Scientist: The target is a bacterial hemolysin, with this sequence: MQYSSQWENASLTEAINRFAPNAKPVETSKGKVIYSNNKTGVSVVYDKNGNYFRIEDTTRPRGRNYLDINGNDMNNEIVNGKQRGRNRADYQKITHFNNTD

The starting minibinder is: QSILEILQRIIDALEFIVATLQYIIEDIENAEDDIERAERANGGRSSRRTRRRKRALERARVRGEREKRAAERALRAVQRAYAREQQ

Predicted structure:
């Protein structure tokens, strides 16, 4: 997908094994497959139509709760030595993962 | 400013529009998924207020997808014009 060319790339299988091991898949009516870790509140959310996924921390408010591939919160960044709120377009790019499997 | 440079700027703008619409549609789908999860937690029951919200979300999603398809068509047309100008 042309608009997904700016996203990160990662293995869905590796993300599931890391964040939601042994999770039973739950499919939604919108074509998503959710792999949940009830111990941590983290879910791997796979979009079948786009062949991409995100990593969601369900203990945090929606819209600010996606993580990078290492499980880090990406709402802030360091620019010229100062912490500031991350631009929303940049946040989207680094919290969407094109599936490489 | 050359014709190719103008066409490239239009391409960049259209790509930004398409990406923005993608994220809007994603937000709508997340809201729909939230309602689904709440309904499952409530034995599958849905209130009149919830049904109205679901219809509004569906309409917004359909509009967003139509707008995204139109931007994608425009993007392809400008890309073809760019290719013709390179010849």
């Amino acid at each position: 997908m042309q608009y997904s060319s700016q996203w990160e790339n990662a293995s869905l299988t590796e993300a599931i094994n890391r964040f939601a091991p042994n999770a039973k898949p739950v499919e939604t009516s919108k074509g998503k497959v959710i792999y949940s870790n009830n111990k941590t509140g983290v879910s791997v959310v796979y979009d079948k139509n786009g062949n991409y996924f995100r990593i969601e921390d369900t203990t945090r408010p929606r819209g600010r709760n996606y993580l990078d591939i290492n499980g880090n919160d990406m709402n802030n960044e360091i620019v010229n030595g100062k912490q500031r709120g991350r631009n929303r377009a940049d946040y989207q790019k680094i919290t969407h993962f094109n599936n490489t499997d | 400013q050359s014709i190719l440079e103008i066409l490239q700027r239009i391409i960049d703008a259209l790509e930004f529009i398409v990406a923005t619409l993608q994220y809007i549609i994603e937000d709508i789908e997340n809201a729909e998924d939230d309602i689904e999860r709440a309904e499952r937690a409530n034995g599958g029951r849905s209130s009149r207020r919830t049904r109205r919200r679901k219809r509004a979300l569906e309409r917004a999603r359909v509009r967003g997808e139509r707008e995204k398809r139109a931007a994608e068509r425009a993007l392809r047309a400008v890309q073809r014009a760019y290719a013709r100008e390179q010849q």

Colleague: All the structures and outcomes here are computed predictions, untested by experiment.

Scientist: The first round is R37→E, in the binder's first helix. What happens?

Colleague: Computed binding stays about level, so the starting design remains the incumbent. R37 sits near the target's R62, positive beside positive. Glutamate removes that pairing but finds no lasting contact of its own, which suggests that relieving the repulsion is not enough.

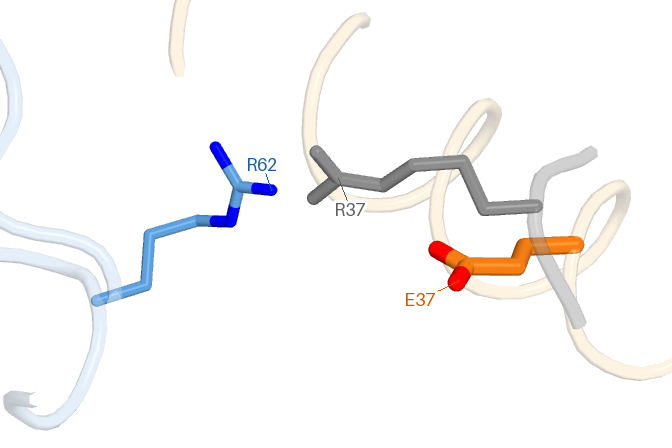
R37→E near the target's R62, with the old side chain in gray, the new one in orange and target residues in blue. Here and below, any dashes link polar atoms that lie close in one sampled model; a bond that most other predictions lack is treated as absent in the text.

Scientist: What about R37→L at the same position?

Colleague: That is expected to enhance affinity greatly, and it becomes the incumbent. Leucine also removes the charge near the target's R62, but in addition it rests against the target's T28. Next door, the binder's E36 gains contact with T28 and a hydrogen bond to the backbone of the target's S29. The likely benefit is a nonpolar contact that helps this part of the helix settle.

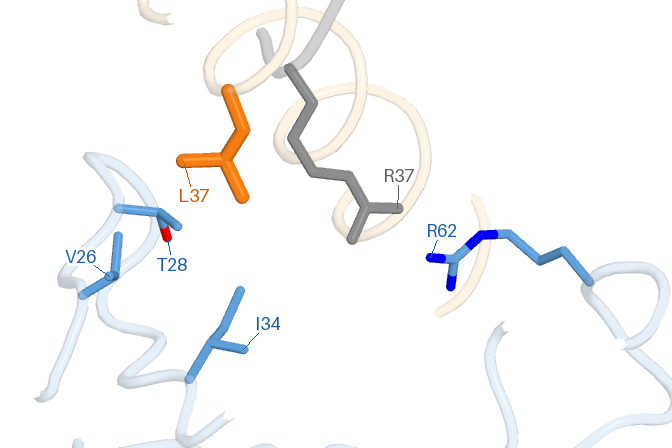
R37→L with the target's V26, T28, I34 and R62.

Scientist: With L37 carried forward, how does Y23→E in the first helix fare?

Colleague: Computed binding goes up, giving a new incumbent. The tyrosine lies against the target's Y3, W7, Q92 and H96 and hydrogen-bonds to W7. Glutamate trades all that for a salt bridge with the target's R88. The binder's A19 and T20 also reach R88, while its Q22 loses the target's Y3. The new charge pair and its neighbors apparently outweigh the lost aromatic packing.

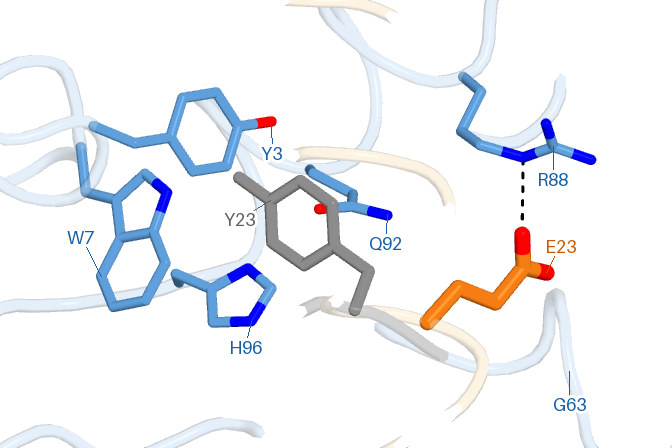
Y23→E with the target's Y3, W7, R88, Q92 and H96.

Scientist: And E32→Q, further along that helix?

Colleague: It is predicted to be harmless, with no real gain, so the incumbent stays. The binder's E32 touches the target's K30 and forms a salt bridge with it. Glutamine, similar in size but neutral, keeps the touch and loses the bridge, so that charge pair seems to contribute little.

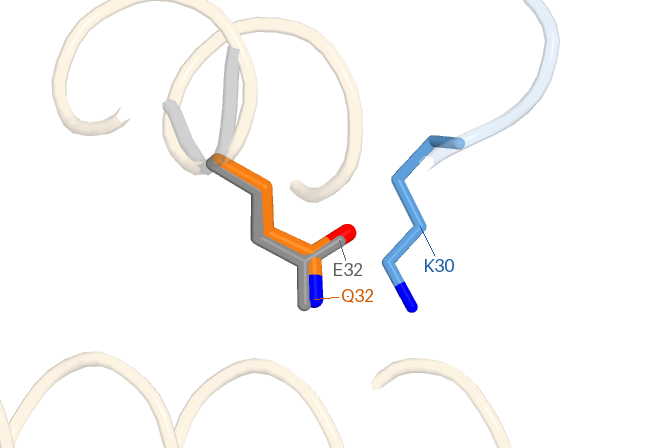
E32→Q beside the target's K30.

Scientist: The next round pairs Q22→I with N30→W, both in the first helix. What is the result?

Colleague: Together they are expected to reduce affinity, and neither is kept. Isoleucine retains the glutamine's contact with the target's W7 and adds Y3. Where the asparagine touches the target's R62, tryptophan also spreads over K32, I34 and V45 and hydrogen-bonds to Y66. Meanwhile the target's K32 switches its salt bridge from the binder's E29 to D33. The large ring may disturb this charged patch, but the loss cannot be assigned to either replacement alone.

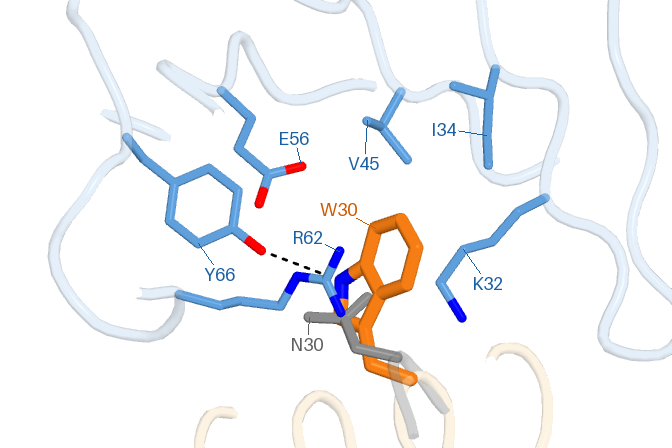
N30→W among the target's K32, I34, V45, R62 and Y66.

Scientist: What does L37→N do?

Colleague: Computed binding goes down sharply, so leucine stays. In the incumbent it lightly brushes the target's V26, T28 and I34. Asparagine holds no stable contact there, the binder's D33 loses its hydrogen bond to T28, and the binder's E36 stops packing against T28 and S29. Asparagine is close to leucine in size, so nonpolar character is probably what matters, even in so light a contact.

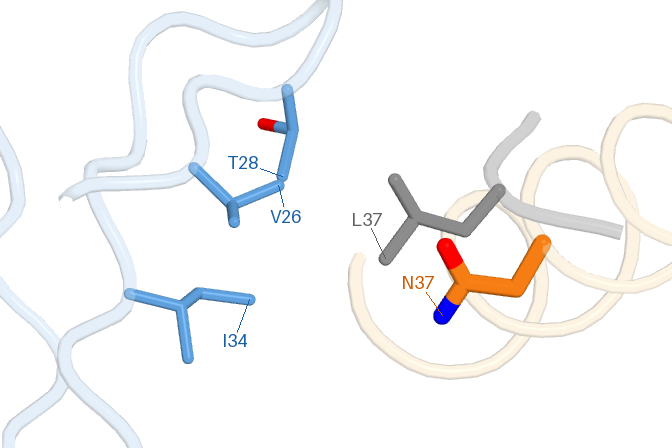
L37→N with the target's V26, T28 and I34.

Scientist: How about Q22→N together with E26→W, one helical turn apart?

Colleague: The pair is predicted to be damaging and is dropped. The shorter asparagine no longer reaches the target's W7. The binder's E26 hydrogen-bonds to the target's Y52 and H96 and forms a salt bridge with R54. Tryptophan gives up those bonds, lying instead across the target's K32, V45, Y52, R54 and Y66, with hydrogen bonds to Y66 and, through its backbone, K32. The binder shifts, and its V18 and A19 lose contacts. Broad packing may be a poor substitute for the original polar bonds, though this round does not separate the two replacements.

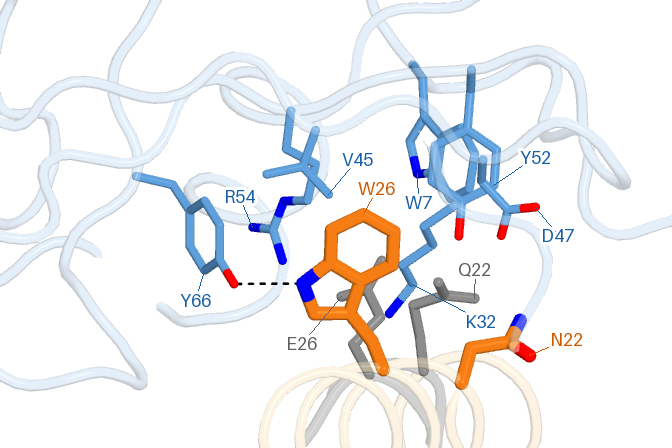
E26→W and Q22→N with the target's W7, K32, V45, Y52, R54 and Y66.

Scientist: Back at position 23, what comes of E23→H?

Colleague: It is expected to reduce affinity, so the incumbent keeps glutamate. Histidine touches the target's Q92, but the salt bridge to R88 disappears, as do the contacts of the binder's A19 with the target's R88 and A89. A mostly neutral ring presumably offers too little in exchange.

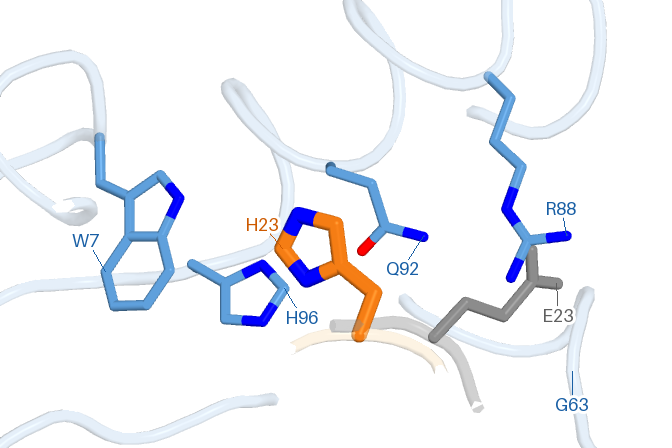
E23→H with the target's W7, R88, Q92 and H96.

Scientist: What about E26→L by itself?

Colleague: That is predicted to be very harmful, and it is not kept. The binder can no longer be placed reliably on the target, so there are no new contacts to interpret. A leucine side chain cannot make glutamate's bonds to the target's Y52, R54 and H96, which is a plausible cause.

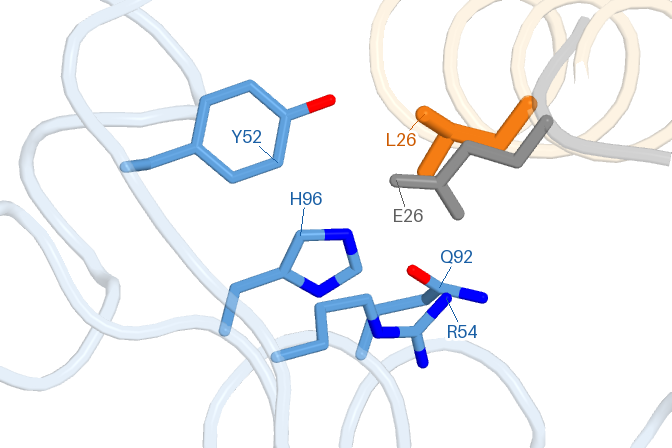
E26→L with the target's Y52, R54, Q92 and H96.

Scientist: And E26→H?

Colleague: Computed binding goes down steeply, leaving the incumbent in place. Histidine still hydrogen-bonds to the target's Y52 and leans on H96, but it lacks the hydrogen bond to H96 and the salt bridge with R54. Keeping part of the polar network does not appear to suffice.

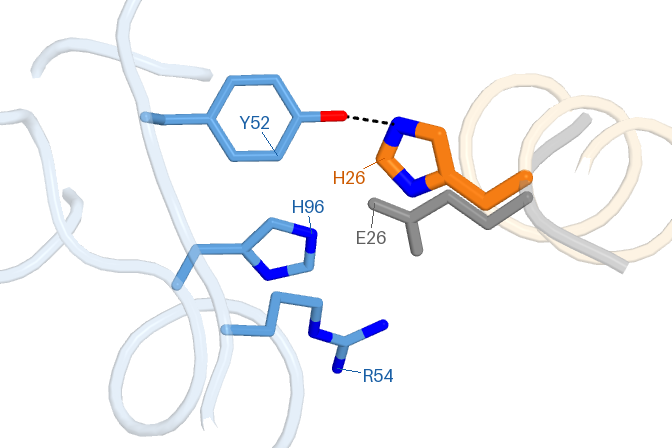
E26→H with the target's Y52, R54 and H96.

Scientist: How does E26→Q compare with the incumbent?

Colleague: It is expected to reduce affinity greatly, so E26 stays. Glutamine has nearly the same shape and keeps the hydrogen bonds to the target's Y52 and H96, yet it has no charge to pair with R54. That points to the salt bridge as important, although packing against H96 also goes, and the binder's Q22 and E32 lose their contacts too.

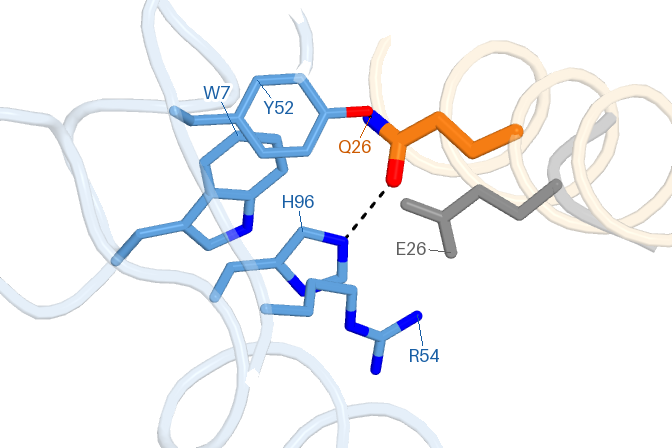
E26→Q with the target's W7, Y52, R54 and H96.

Scientist: This round changes two neighbors, Q22→F and E23→L. How do they do?

Colleague: They are predicted to be advantageous, and both enter the incumbent. Where glutamine touches only the target's W7, phenylalanine nestles against Y3, W7 and Y52, a ring among aromatic rings. Leucine meets the target's Q92, and the links from binder positions 19, 20 and 23 to the target's R88 are lost. On the binder's second helix, R61 gains contact with the target's K30, and K68 with its Y3. Nonpolar packing seems to more than repay the lost salt bridge, but the credit belongs to the pair.

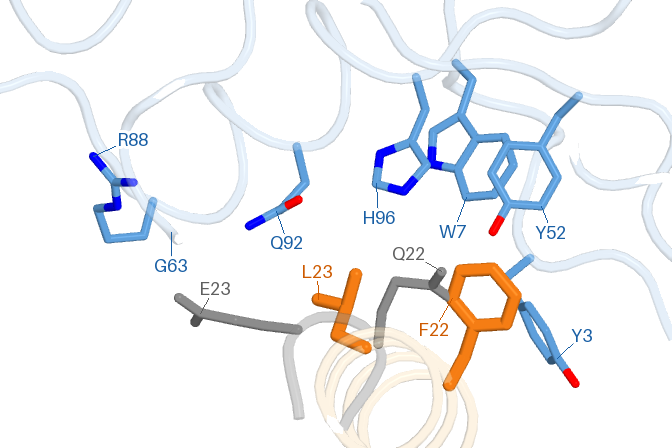
Q22→F and E23→L with the target's Y3, W7, Y52, R88 and Q92.

Scientist: On that background, what do E29→Q and E32→Q in the first helix do?

Colleague: They are predicted to be tolerated, without displacing the incumbent. Both positions still touch the target's K30. At 29, a salt bridge with the target's K32 becomes a hydrogen bond, and a negative charge near the target's D47 is removed. Those effects may cancel, or both may be small.

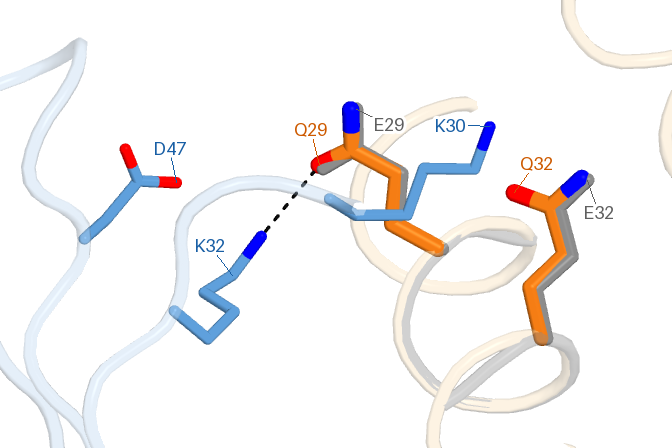
E29→Q and E32→Q with the target's K30, K32 and D47.

Scientist: What happens with N30→Q?

Colleague: Computed binding is essentially unchanged, and N30 is retained. The asparagine rests against the target's R62 and hydrogen-bonds to Y66. The longer glutamine does both and adds hydrogen bonds to the target's E56 and R62. The extra bonds bring no evident benefit, perhaps because they only replace bonds to water.

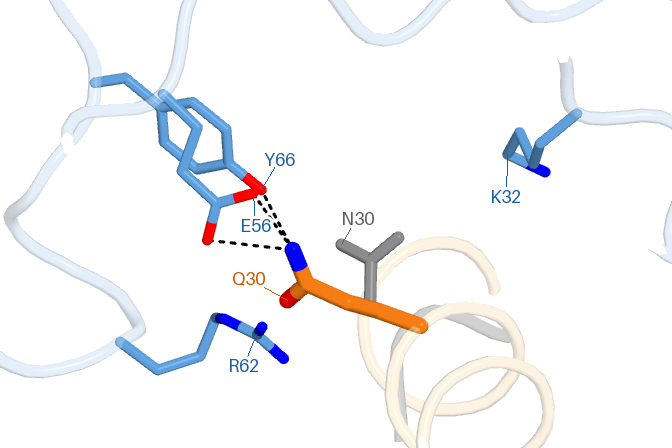
N30→Q with the target's K32, E56, R62 and Y66.

Scientist: And L37→W?

Colleague: That replacement is predicted to be harmful, so leucine holds its place. Tryptophan contacts the target's V26 and I34 in place of T28, and the binder's E36 loses its packing against the target's S29. The ring is largely nonpolar but may be too bulky to sit as leucine does.

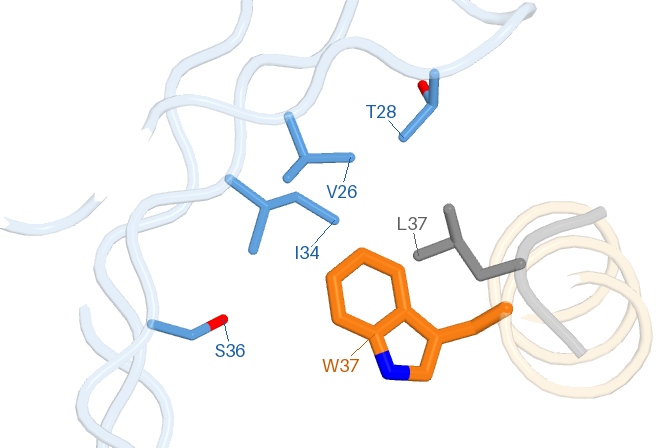
L37→W with the target's V26, T28, I34 and S36.

Scientist: What about E26→M in the first helix with R61→K in the second?

Colleague: The combination is predicted to be severely damaging and is discarded. No dependable arrangement of the complex emerges. In the incumbent, R61 touches the target's K30 despite their like charges, and lysine preserves that charge. Methionine removes the carboxylate that engages the target's Y52, R54 and H96. The earlier single replacements at 26 make it the likelier cause, though R61→K is not seen alone.

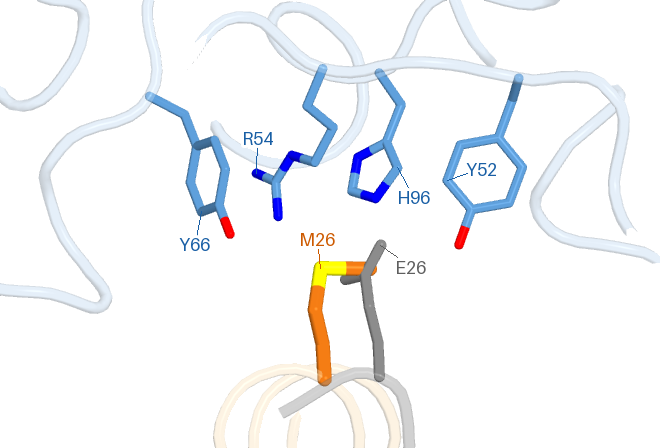
E26→M with the target's Y52, R54, Y66 and H96.

Scientist: How does E26→D turn out?

Colleague: Computed binding goes down a long way, and the incumbent stands. Aspartate keeps the charge but is one carbon shorter. It still hydrogen-bonds to the target's Y52, but it loses R54 and H96, pairing instead with the target's K32 and sitting near the negative D47. The site evidently calls for glutamate's reach as well as its charge.

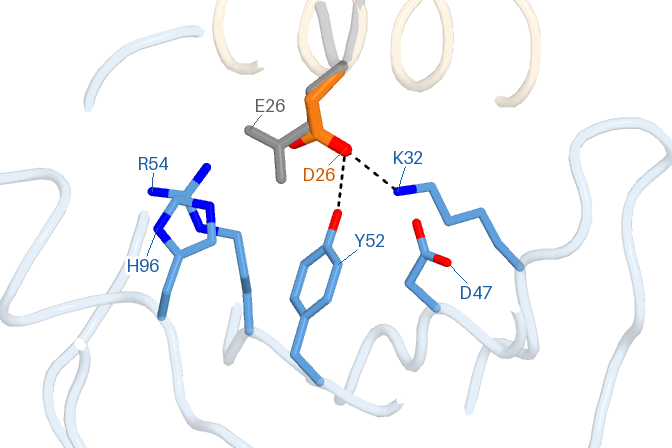
E26→D with the target's K32, D47, Y52, R54 and H96.

Scientist: And D27→G, at the adjacent position?

Colleague: It is predicted to be harmless but no improvement, so D27 stays. Neither residue has a persistent contact with the target, which probably explains the indifference. A salt bridge appears between the binder's E58 and the target's K30, with no apparent net effect.

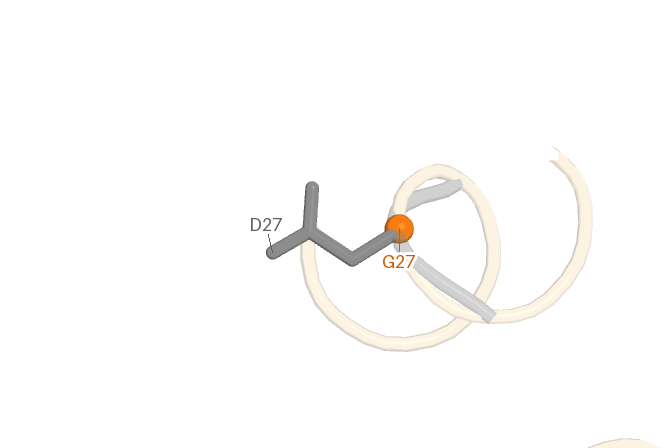
D27→G, with no target residue near enough to be drawn.

Scientist: Which design is best overall?

Colleague: The incumbent carrying Q22→F, E23→L and R37→L. Its predicted binding is far better than the starting design's, and its interface is modelled with confidence. The sequence is: QSILEILQRIIDALEFIVATLFLIIEDIENAEDDIELAERANGGRSSRRTRRRKRALERARVRGEREKRAAERALRAVQRAYAREQQ

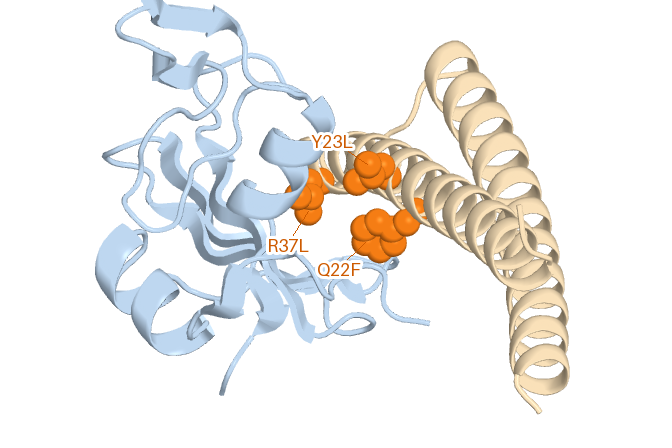
The whole final complex, with the target in pale blue, the binder in pale orange and the side chains that differ from the start as orange spheres.

Scientist: So what does this target want from a binder?

Colleague: The predictions favor an interface carried by the first helix, with a precise polar anchor between two nonpolar patches. The anchor is glutamate at binder position 26, with the charge and length to engage the target's Y52, R54 and H96 together. On one side, they favor a medium-sized nonpolar residue at 37, here leucine, against the target's T28. On the other, they favor phenylalanine at 22 among the target's Y3, W7 and Y52, paired with leucine at 23 against its Q92. When 22 is glutamine, a glutamate at 23 reaching the target's R88 is preferred to tyrosine or histidine.

Computed binding is forgiving of glutamine at binder positions 29, 30 and 32, and of glycine at 27. The predictions argue against replacing E26, even with aspartate or glutamine, and against charged, polar or very bulky side chains at 37. They also discourage adding bulk just to gain contacts, since every variant with a new tryptophan is expected to bind less well than its incumbent.